A methionine on one of the target's helices lay among the hydrophobic and small polar side chains of the site, with glycine-containing loops nearby. The target was a co-chaperone DjlA N-terminal domain-containing protein from the FCB group of bacteria, and the binder was a 75-residue helical miniprotein. All structures and binding effects described here were computed, not measured.

Target sequence: MNRDEGTRKQASPVELAALLADAVCVPGIGEKEAVGQLAAALQVQEEAISEELLYLRAFAIDFAVLMSLGDSPEKDQILSRYYEHWERIDGEAEGTLAILEQRLRDYAAIVGDVEPGHGGLARQLGIALAARCGVDAGPEAGELMIFGARLFAALFDEVSGLLTEVEIVLLEEQ

Starting binder sequence: MPNLFAELYDILRRRGSRGDKDSKDYQNLYRLLVFLRLRVENGSVTIEELVEFVSRRPDVSDETKEELIKVIRSQ

Predicted structure:
Amino acid sequence: MNRDEGTRKQASPVELAALLADAVCVPGIGEKEAVGQLAAALQVQEEAISEELLYLRAFAIDFAVLMSLGDSPEKDQILSRYYEHWERIDGEAEGTLAILEQRLRDYAAIVGDVEPGHGGLARQLGIALAARCGVDAGPEAGELMIFGARLFAALFDEVSGLLTEVEIVLLEEQ
Amino acid sequence: MPNLFAELYDILRRRGSRGDKDSKDYQNLYRLLVFLRLRVENGSVTIEELVEFVSRRPDVSDETKEELIKVIRSQ
């Protein structure tokens, strides 16, 4: 079977949203160990860092979908289903969705302030992550900033790569 | 590609100077440029890949795509 003749693998918004929601909730390989080391070094609760990383992952995924697909029905259907997964999370741990929405707005504001012609968005998001974890400065704060920046960049690349490789088959109204 | 984004954002800036930074067309172009910037910053992206990202964009006019691609291919 040869599918390279201009035909991409097909995926539905339901399938894509489920994969994306899983990526929010499941820490990456080695993340727990890195978080433990950072928490110890910074004298911050491990859970506080993990919680803020959850929000950063959620933003990175939302942002990658929006930036990859633009203002499109594909983006609308994927993000609508993606947010349905968050509503289930909020039903189990009350208040999580409100914090998530606040973090999405906070991170989106940072993106809106990026000057044309200059890089460093991932770094700015890492700085914001560290601030949310209650850390100011010092070499250990810098390590958390870098960790956040790399997490954002890796997720952005993974999601944008996924969306480039599939043909999104929109859901029909019924 | 040290001058690529200076040239691409110059296209955006000229359109903002013509009047309507709040328009959907301006915002859609801005978002596309942010996307391209992040792909370049995050890793190895070829000129062909950048052209493909622009070509597939559903919310940017064909005329704008041609303008962007001309700049991208001049690198």
């Amino acid at each position: 079977m040869n599918r390279d003749e201009g035909t991409r693998k097909q995926a539905s918004p339901v399938e894509l949203a489920a994969l994306l929601a899983d990526a929010v909730c499941v820490p990456g390989i080695g993340e727990k160990e890195a978080v433990g080391q950072l928490a110890a070094a910074l004298q911050v609760q491990e859970e506080a860092i993990s919680e803020e990383l959850l929000y950063l992952r959620a933003f990175a995924i939302d942002f990658a979908v929006l930036m990859s697909l633009g203002d499109s029905p594909e983006k609308d259907q994927i993000l609508s289903r993606y947010y349905e997964h968050w509503e289930r999370i909020d039903g189990e741990a009350e208040g999580t969705l409100a914090i998530l929405e606040q973090r999405l707005r906070d991170y989106a504001a940072i993106v809106g302030d990026v000057e044309p012609g200059h890089g460093g968005l991932a770094r700015q998001l890492g700085i914001a992550l560290a601030a949310r974890c209650g850390v100011d400065a010092g070499p250990e704060a810098g390590e958390l900033m870098i960790f956040g920046a790399r997490l954002f960049a890796a997720l952005f690349d993974e999601v944008s790569g996924l969306l480039t490789e599939v043909e999104i088959v929109l859901l029909e109204e019924q | 590609m040290p001058n690529l984004f200076a040239e691409l954002y110059d296209i955006l800036r000229r359109r903002g100077s013509r009047g309507d930074k709040d328009s959907k067309d301006y915002q859609n172009l801005y978002r596309l440029l942010v996307f391209l910037r992040l792909r370049v910053e995050n890793g190895s992206v070829t000129i062909e890949e950048l052209v493909e990202f622009v070509s597939r964009r559903p919310d940017v006019s064909d005329e704008t795509k041609e303008e962007l691609i001309k700049v991208i291919r001049s690198q």

Each trial mutated the incumbent, meaning the best binder so far, and was compared with it. Mutations always refer to the binder.

## Trial 1: Arg56Leu

Arg56, on helix 3, hydrogen-bonded to the backbone of target Thr164 but lay near the like charge of target Arg8. Where Arg56Leu was made, predicted affinity slipped, and the incumbent stayed. The variant could not be placed reliably on the target. Losing a long polar side chain may have cost more than relieving the repulsion gained.

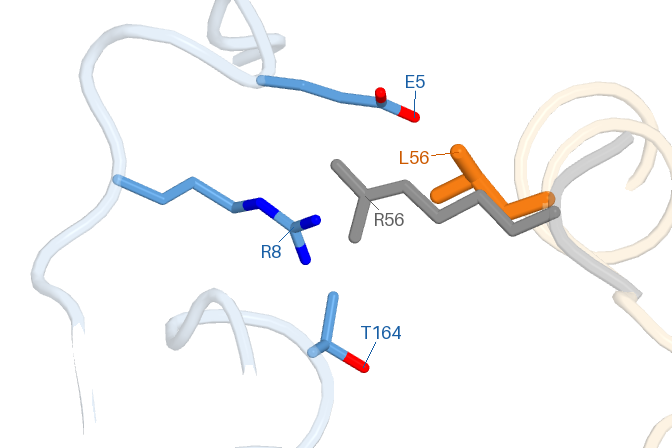
Arg56Leu near target Glu5, Arg8 and Thr164, with the old side chain gray, the new one orange and target residues blue. The close-ups each come from a single predicted structure, whose polar contacts are dashed; the description keeps to bonds found in a majority of the models.

## Trial 2: Arg39Tyr and Glu41Tyr

On helix 2, Arg39 lay against target Ser160 and hydrogen-bonded to it, while Glu41 grazed target Gly119 and Gly120. Introduced together, Arg39Tyr and Glu41Tyr compromised the predicted affinity and were discarded. No dependable binding geometry emerged. Rigid rings may have fitted poorly in place of flexible charged side chains, but the two effects could not be separated.

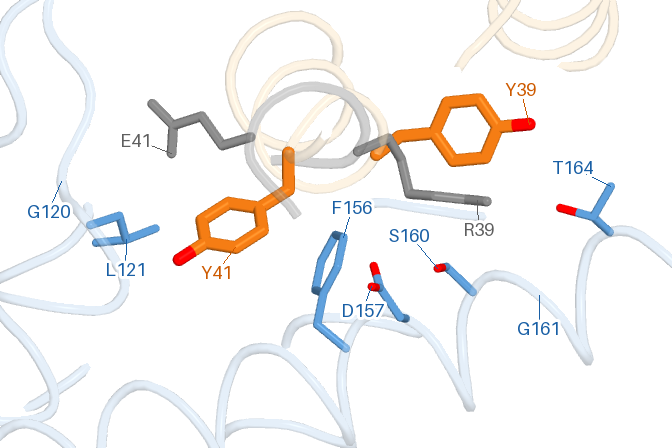
Arg39Tyr and Glu41Tyr, laid onto the earlier design's pose, near target Gly120, Leu121, Asp157 and Ser160.

## Trial 3: Arg39Glu

Arg39Glu reversed the charge of the residue that hydrogen-bonded to target Ser160. The computed call was that binding was down, so Arg39 remained. The variant's placement was uncertain. Glutamate, like the tyrosine before it, lacks arginine's multiple hydrogen-bond donors, and it may also have been repelled by nearby target Asp157.

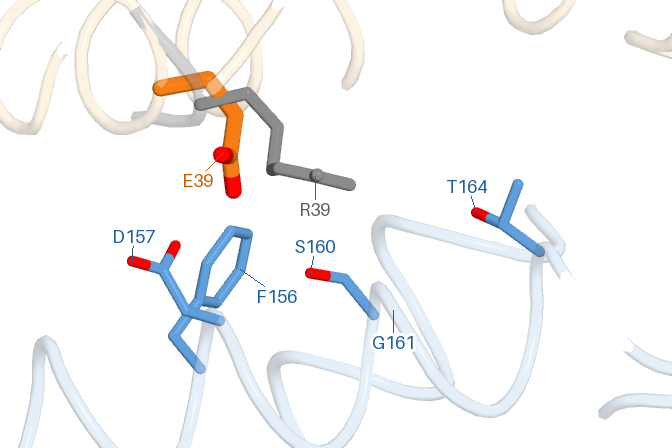
Arg39Glu, laid onto the earlier design's pose, near target Asp157, Ser160 and Thr164.

## Trial 4: Phe35Tyr

Phe35, on helix 2, rested against target Met67, Ser68, Phe156 and Ser160. Given Phe35Tyr, the variant was expected to surpass the incumbent in binding, and it took over. Tyr35 kept the contacts with Met67, Ser68 and Phe156, though not with Ser160. A hydroxylated ring plausibly suited this partly polar surface, although no new hydrogen bond appeared to explain the gain.

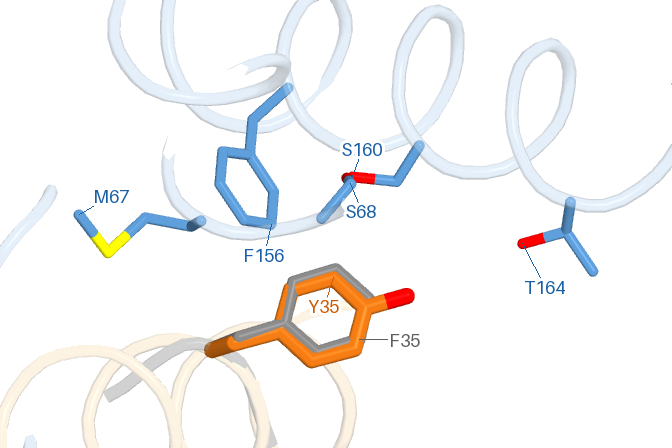
Phe35Tyr among target Met67, Ser68, Phe156 and Ser160.

## Trial 5: Tyr35Asn and Arg57Thr

Tyr35 covered target Met67, Ser68 and Phe156, and Arg57, in the loop after helix 3, hydrogen-bonded to the Met67 backbone. With Tyr35Asn and Arg57Thr introduced, predicted affinity fell sharply, and both were dropped. No trustworthy complex was obtained. Both replacements were shorter, so lost ring packing, a lost hydrogen bond or both could have been responsible.

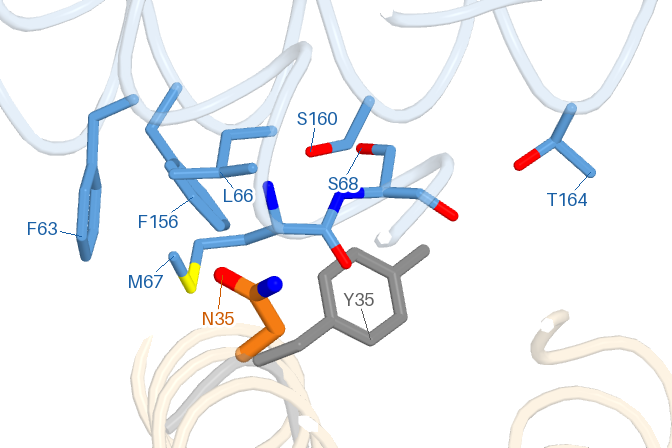
Tyr35Asn, laid onto the earlier design's pose, near target Met67, Ser68 and Phe156.

## Trial 6: Arg56Asn and Pro58Val

Arg56 still sat near target Arg8, and the loop residue Pro58 brushed target Leu69, Asp71 and Ser72. The variant carrying Arg56Asn and Pro58Val had lower predicted affinity than the incumbent and was set aside. Its pose was unresolved. Removing the like charge again brought no benefit, although a looser loop without proline could also have contributed.

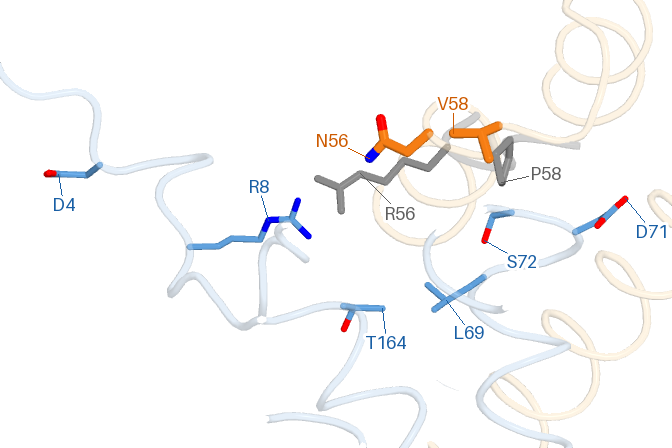
Arg56Asn and Pro58Val near target Arg8, Leu69, Asp71, Ser72 and Thr164.

## Trial 7: Lys24Leu

Lys24, on helix 2, formed a salt bridge with target Asp71. Where Lys24Leu was made, predicted affinity dropped steeply, so the lysine was kept. The variant found no convincing position on the target. Leucine cannot pair with a carboxylate, and the size of the loss suggested that this salt bridge was an important anchor.

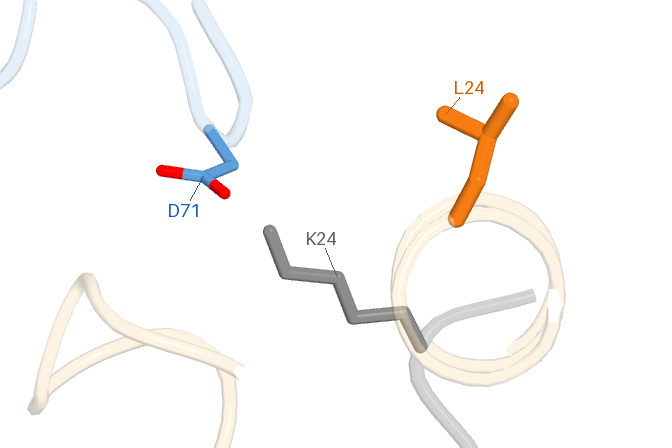
Lys24Leu beside target Asp71.

## Trial 8: Tyr30Lys

Tyr30, on helix 2, hydrogen-bonded to the backbones of target Val111 and Val114 and leaned on target Pro116. Introduced into the binder, Tyr30Lys roughly conserved the predicted affinity and did not displace the incumbent. Lys30 made only light contact with target Gly112, Val114 and Pro116. The ring thus seemed dispensable, perhaps because a long, positively charged side chain also suited the backbone carbonyls there.

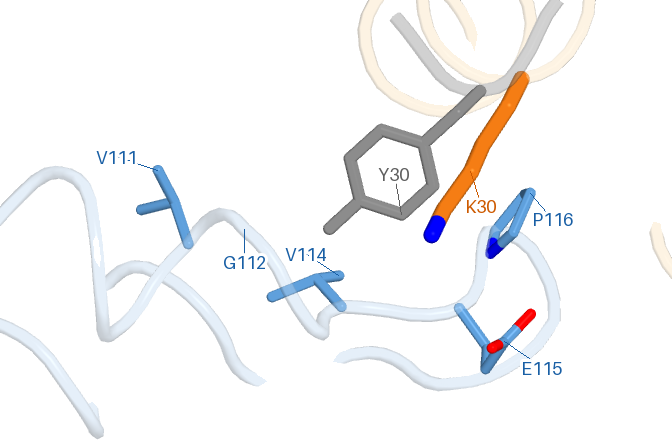
Tyr30Lys near target Val111, Gly112, Val114 and Pro116.

## Trial 9: Glu41Gly

Glu41 made only glancing contact with target Gly120 and Leu121. For Glu41Gly, the computed call was that binding was down, and the mutation was rejected. No reliable pose was found. The sparse original contacts did not explain the loss, but glycine favors helices poorly and may have destabilized helix 2.

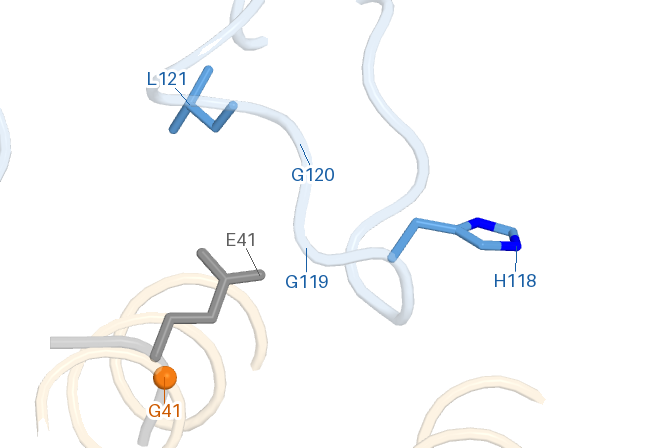
Glu41Gly near target Gly119, Gly120 and Leu121.

## Trial 10: Tyr9Phe

Tyr9, on helix 1, lay against target Pro116. Given Tyr9Phe, the variant was expected to fall short of the incumbent in binding, and it was not adopted. Its position on the target was doubtful. Only a hydroxyl had been removed, and that group had no identified hydrogen bond to the target, so the contacts offered no explanation.

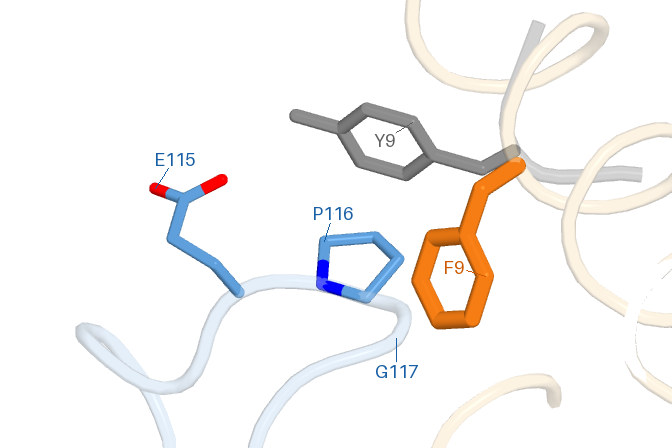
Tyr9Phe near target Glu115, Pro116 and Gly117.

## Trial 11: Arg13Lys and Arg37Glu

Arg13, on helix 1, had no persistent target contact, and Arg37, on helix 2, now only skimmed the target loop from Pro116 to Gly119. With Arg13Lys and Arg37Glu introduced, predicted affinity rose, and both were carried forward. Lys13 likewise made no steady contact, while Glu37 lightly touched target Gly117 and Gly119. A carboxylate can accept hydrogen bonds from exposed backbone amides, which may have suited this loop, but neither mutation was tested alone.

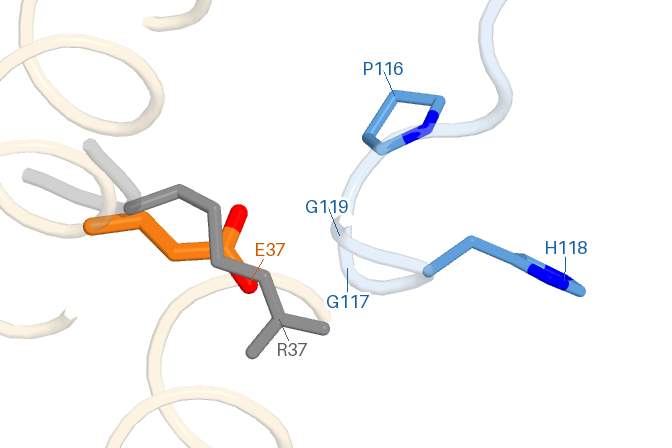
Arg37Glu beside target Pro116, Gly117, His118 and Gly119.

## Trial 12: Arg57Tyr

Arg57 hydrogen-bonded to the backbone of target Met67. The Arg57Tyr variant had far lower predicted affinity than the incumbent and was discarded. It could not be docked with any certainty. Arginine's reach and guanidinium group probably suited the carbonyls at the end of this target helix in a way that neither tyrosine nor the earlier threonine could.

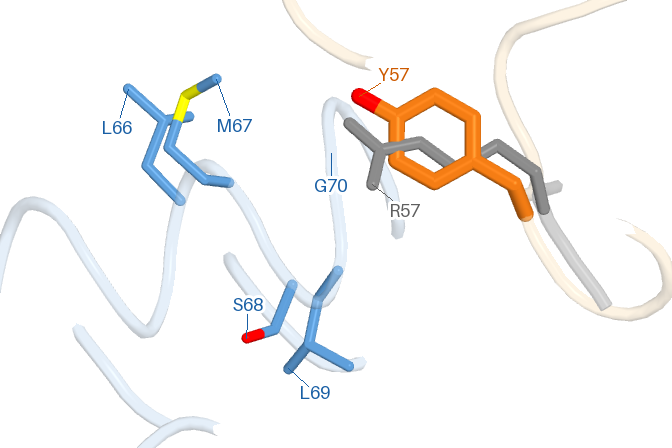
Arg57Tyr near target Leu66, Met67, Ser68 and Gly70.

## Trial 13: Arg31Asn

Arg31, on helix 2, rested on target Met67. Where Arg31Asn was made, predicted affinity climbed, and the variant became the incumbent. Asn31 kept the same partner, so the contacts did not explain the gain. A compact, neutral side chain may have been easier to accommodate beside methionine, where arginine had no salt bridge to offer.

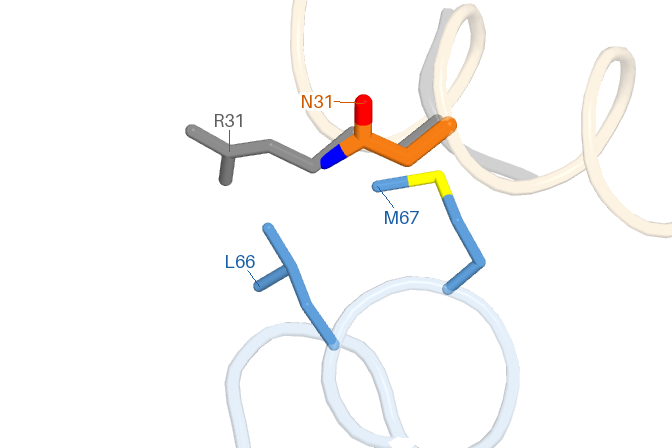
Arg31Asn beside target Leu66 and Met67.

## Trial 14: Tyr30Arg

In the current incumbent, Tyr30 lay against target Pro116 without its earlier hydrogen bonds. Introduced into the binder, Tyr30Arg improved the predicted affinity and was retained. Arg30 hydrogen-bonded to the backbones of target Val111 and Val114. Its forked guanidinium probably bridged these carbonyls better than the single amine of lysine, although lysine had been tried in an earlier background.

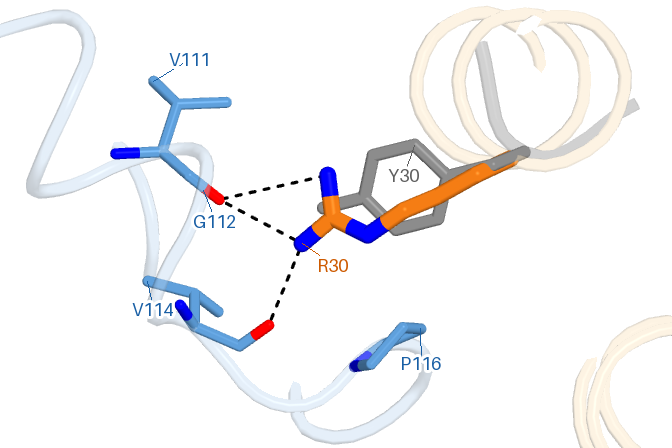
Tyr30Arg near target Val111, Gly112, Val114 and Pro116.

## Trial 15: Glu52Asp and Pro58Ser

Glu52, on helix 3, had no lasting target contact, and Pro58 sat against target Ser72. For Glu52Asp with Pro58Ser, the computed call was that binding was about flat, and the incumbent stayed. Asp52 also made no steady contact, and Ser58 grazed target Asp71 and Ser72. Proline therefore appeared nonessential at this edge, at least when a small polar residue replaced it.

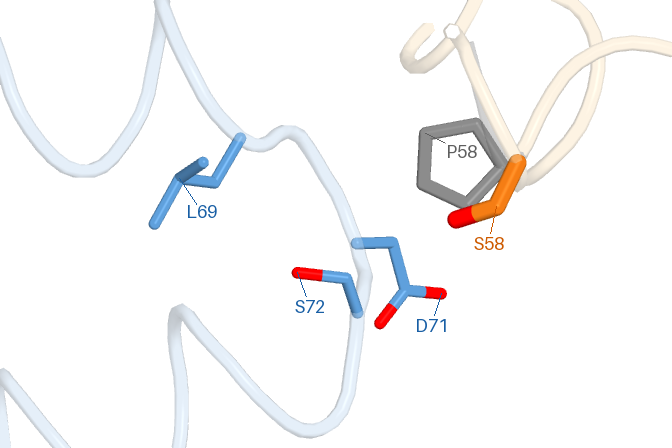
Pro58Ser near target Leu69, Asp71 and Ser72.

## Trial 16: Arg30Ile and Tyr35Phe

Arg30 bonded to the backbones of target Val111 and Val114, while Tyr35 contacted target Met67, Ser68 and Phe156. Given Arg30Ile and Tyr35Phe, the variant was expected to fall far short of the incumbent in binding, and it was rejected. No credible pose remained. Isoleucine lacks the side-chain donor shared by tyrosine, lysine and arginine, and phenylalanine undid an earlier gain, so both may have contributed.

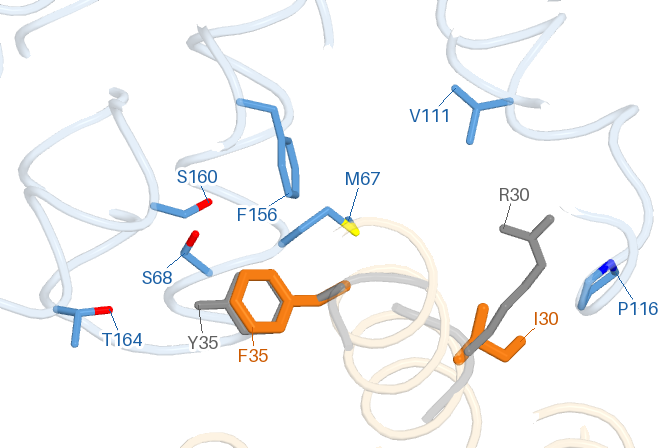
Arg30Ile and Tyr35Phe near target Val111, Pro116, Met67, Ser68 and Phe156.

## Trial 17: Pro2Ser, Tyr9Phe and Glu49Asp

Pro2, on helix 1, and Glu49, on helix 3, had no steady target contacts, whereas Tyr9 lay against target Pro116 and Gly117. With Pro2Ser, Tyr9Phe and Glu49Asp introduced, predicted affinity rose, and all three were carried forward. Phe9 kept the same partners, and Ser2 and Asp49 gained none, leaving the improvement unexplained. Because Tyr9Phe alone had been unfavorable in trial 10, either its effect depended on the surrounding sequence or the accompanying mutations outweighed it.

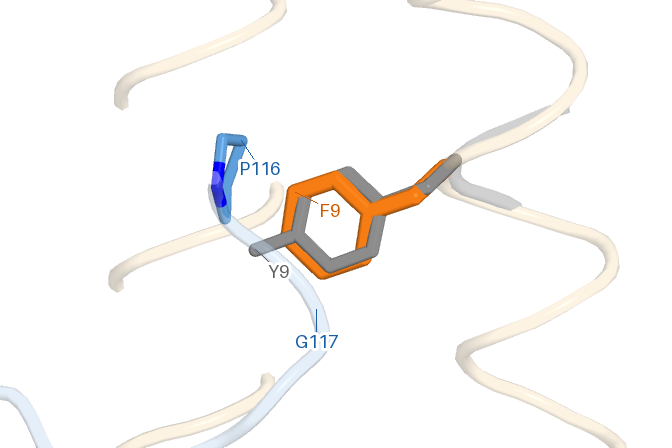
Tyr9Phe beside target Pro116 and Gly117.

## Trial 18: Phe9Met, Arg57His and Asp59Phe

Phe9 contacted target Pro116 and Gly117, and Arg57 bonded to the backbone of target Met67. The loop residue Asp59 lay against target Gly70 and Asp71 and hydrogen-bonded to the latter's backbone. The variant carrying Phe9Met, Arg57His and Asp59Phe had far lower predicted affinity than the incumbent and was dropped. Its binding mode was undetermined. Replacing Arg57 could have sufficed, as it had in trial 12, but the ring at position 9 and the carboxylate at position 59 were lost too.

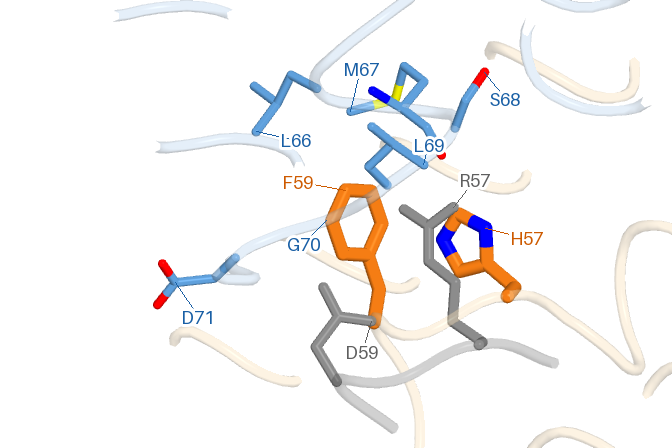
Arg57His and Asp59Phe near target Met67, Ser68, Gly70 and Asp71.

## The resulting design

The best design overall came from trial 17 and carried Pro2Ser, Tyr9Phe, Arg13Lys, Tyr30Arg, Arg31Asn, Phe35Tyr, Arg37Glu and Glu49Asp. It was predicted to bind far better than the starting binder, and its interface was modelled with confidence. In that model, Lys13 formed a salt bridge with target Glu115, and Glu37 hydrogen-bonded to the backbones of target Gly117 and Gly119. Neither interaction had been evident when those residues were introduced.

Final binder sequence: MSNLFAELFDILKRRGSRGDKDSKDYQNLRNLLVYLELRVENGSVTIEDLVEFVSRRPDVSDETKEELIKVIRSQ

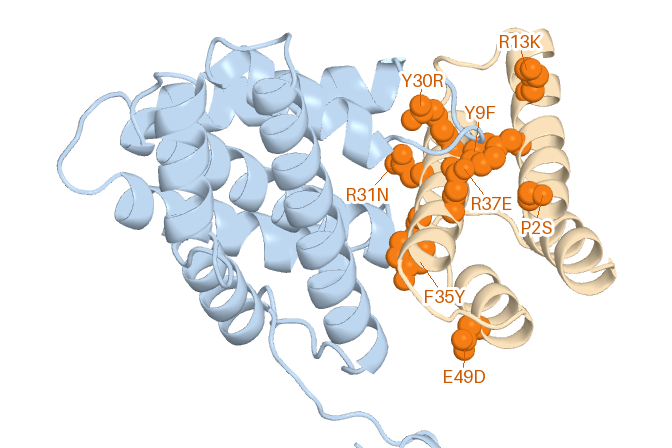
The final complex, with the target pale blue, the binder pale orange and side chains that differ from the start shown as orange spheres.

## What the predictions favored

The predictions favored a binder that covered the target's hydrophobic patch with helix 2 and held the neighboring loops through polar side chains. At the center, tyrosine was preferred at binder position 35, against target Met67, Ser68 and Phe156, and asparagine was preferred to arginine at position 31. Binder Val34, on target Met67, and Leu38, on target Phe63 and Phe156, completed this packing but were never varied.

Around that center, the clearest preferences were lysine at position 24 for target Asp71, arginine at 57 for the Met67 backbone, and arginine at 30 for the Val111 and Val114 backbones. Arginine was also favored at 39, near target Ser160 and Thr164, and at 56, despite the nearby target Arg8. Lys13 and Glu37 were supported only as a pair. An aromatic ring at position 9 lay against target Pro116, with no general preference established between phenylalanine and tyrosine.

The predictions argued most strongly against removing the charge at position 24 or replacing Arg57. They also disfavored an acid at 39, leucine at 56 and glycine at 41, within helix 2. Isoleucine at 30, asparagine at 35 and phenylalanine at 59 warranted caution, although each was tried only alongside other mutations.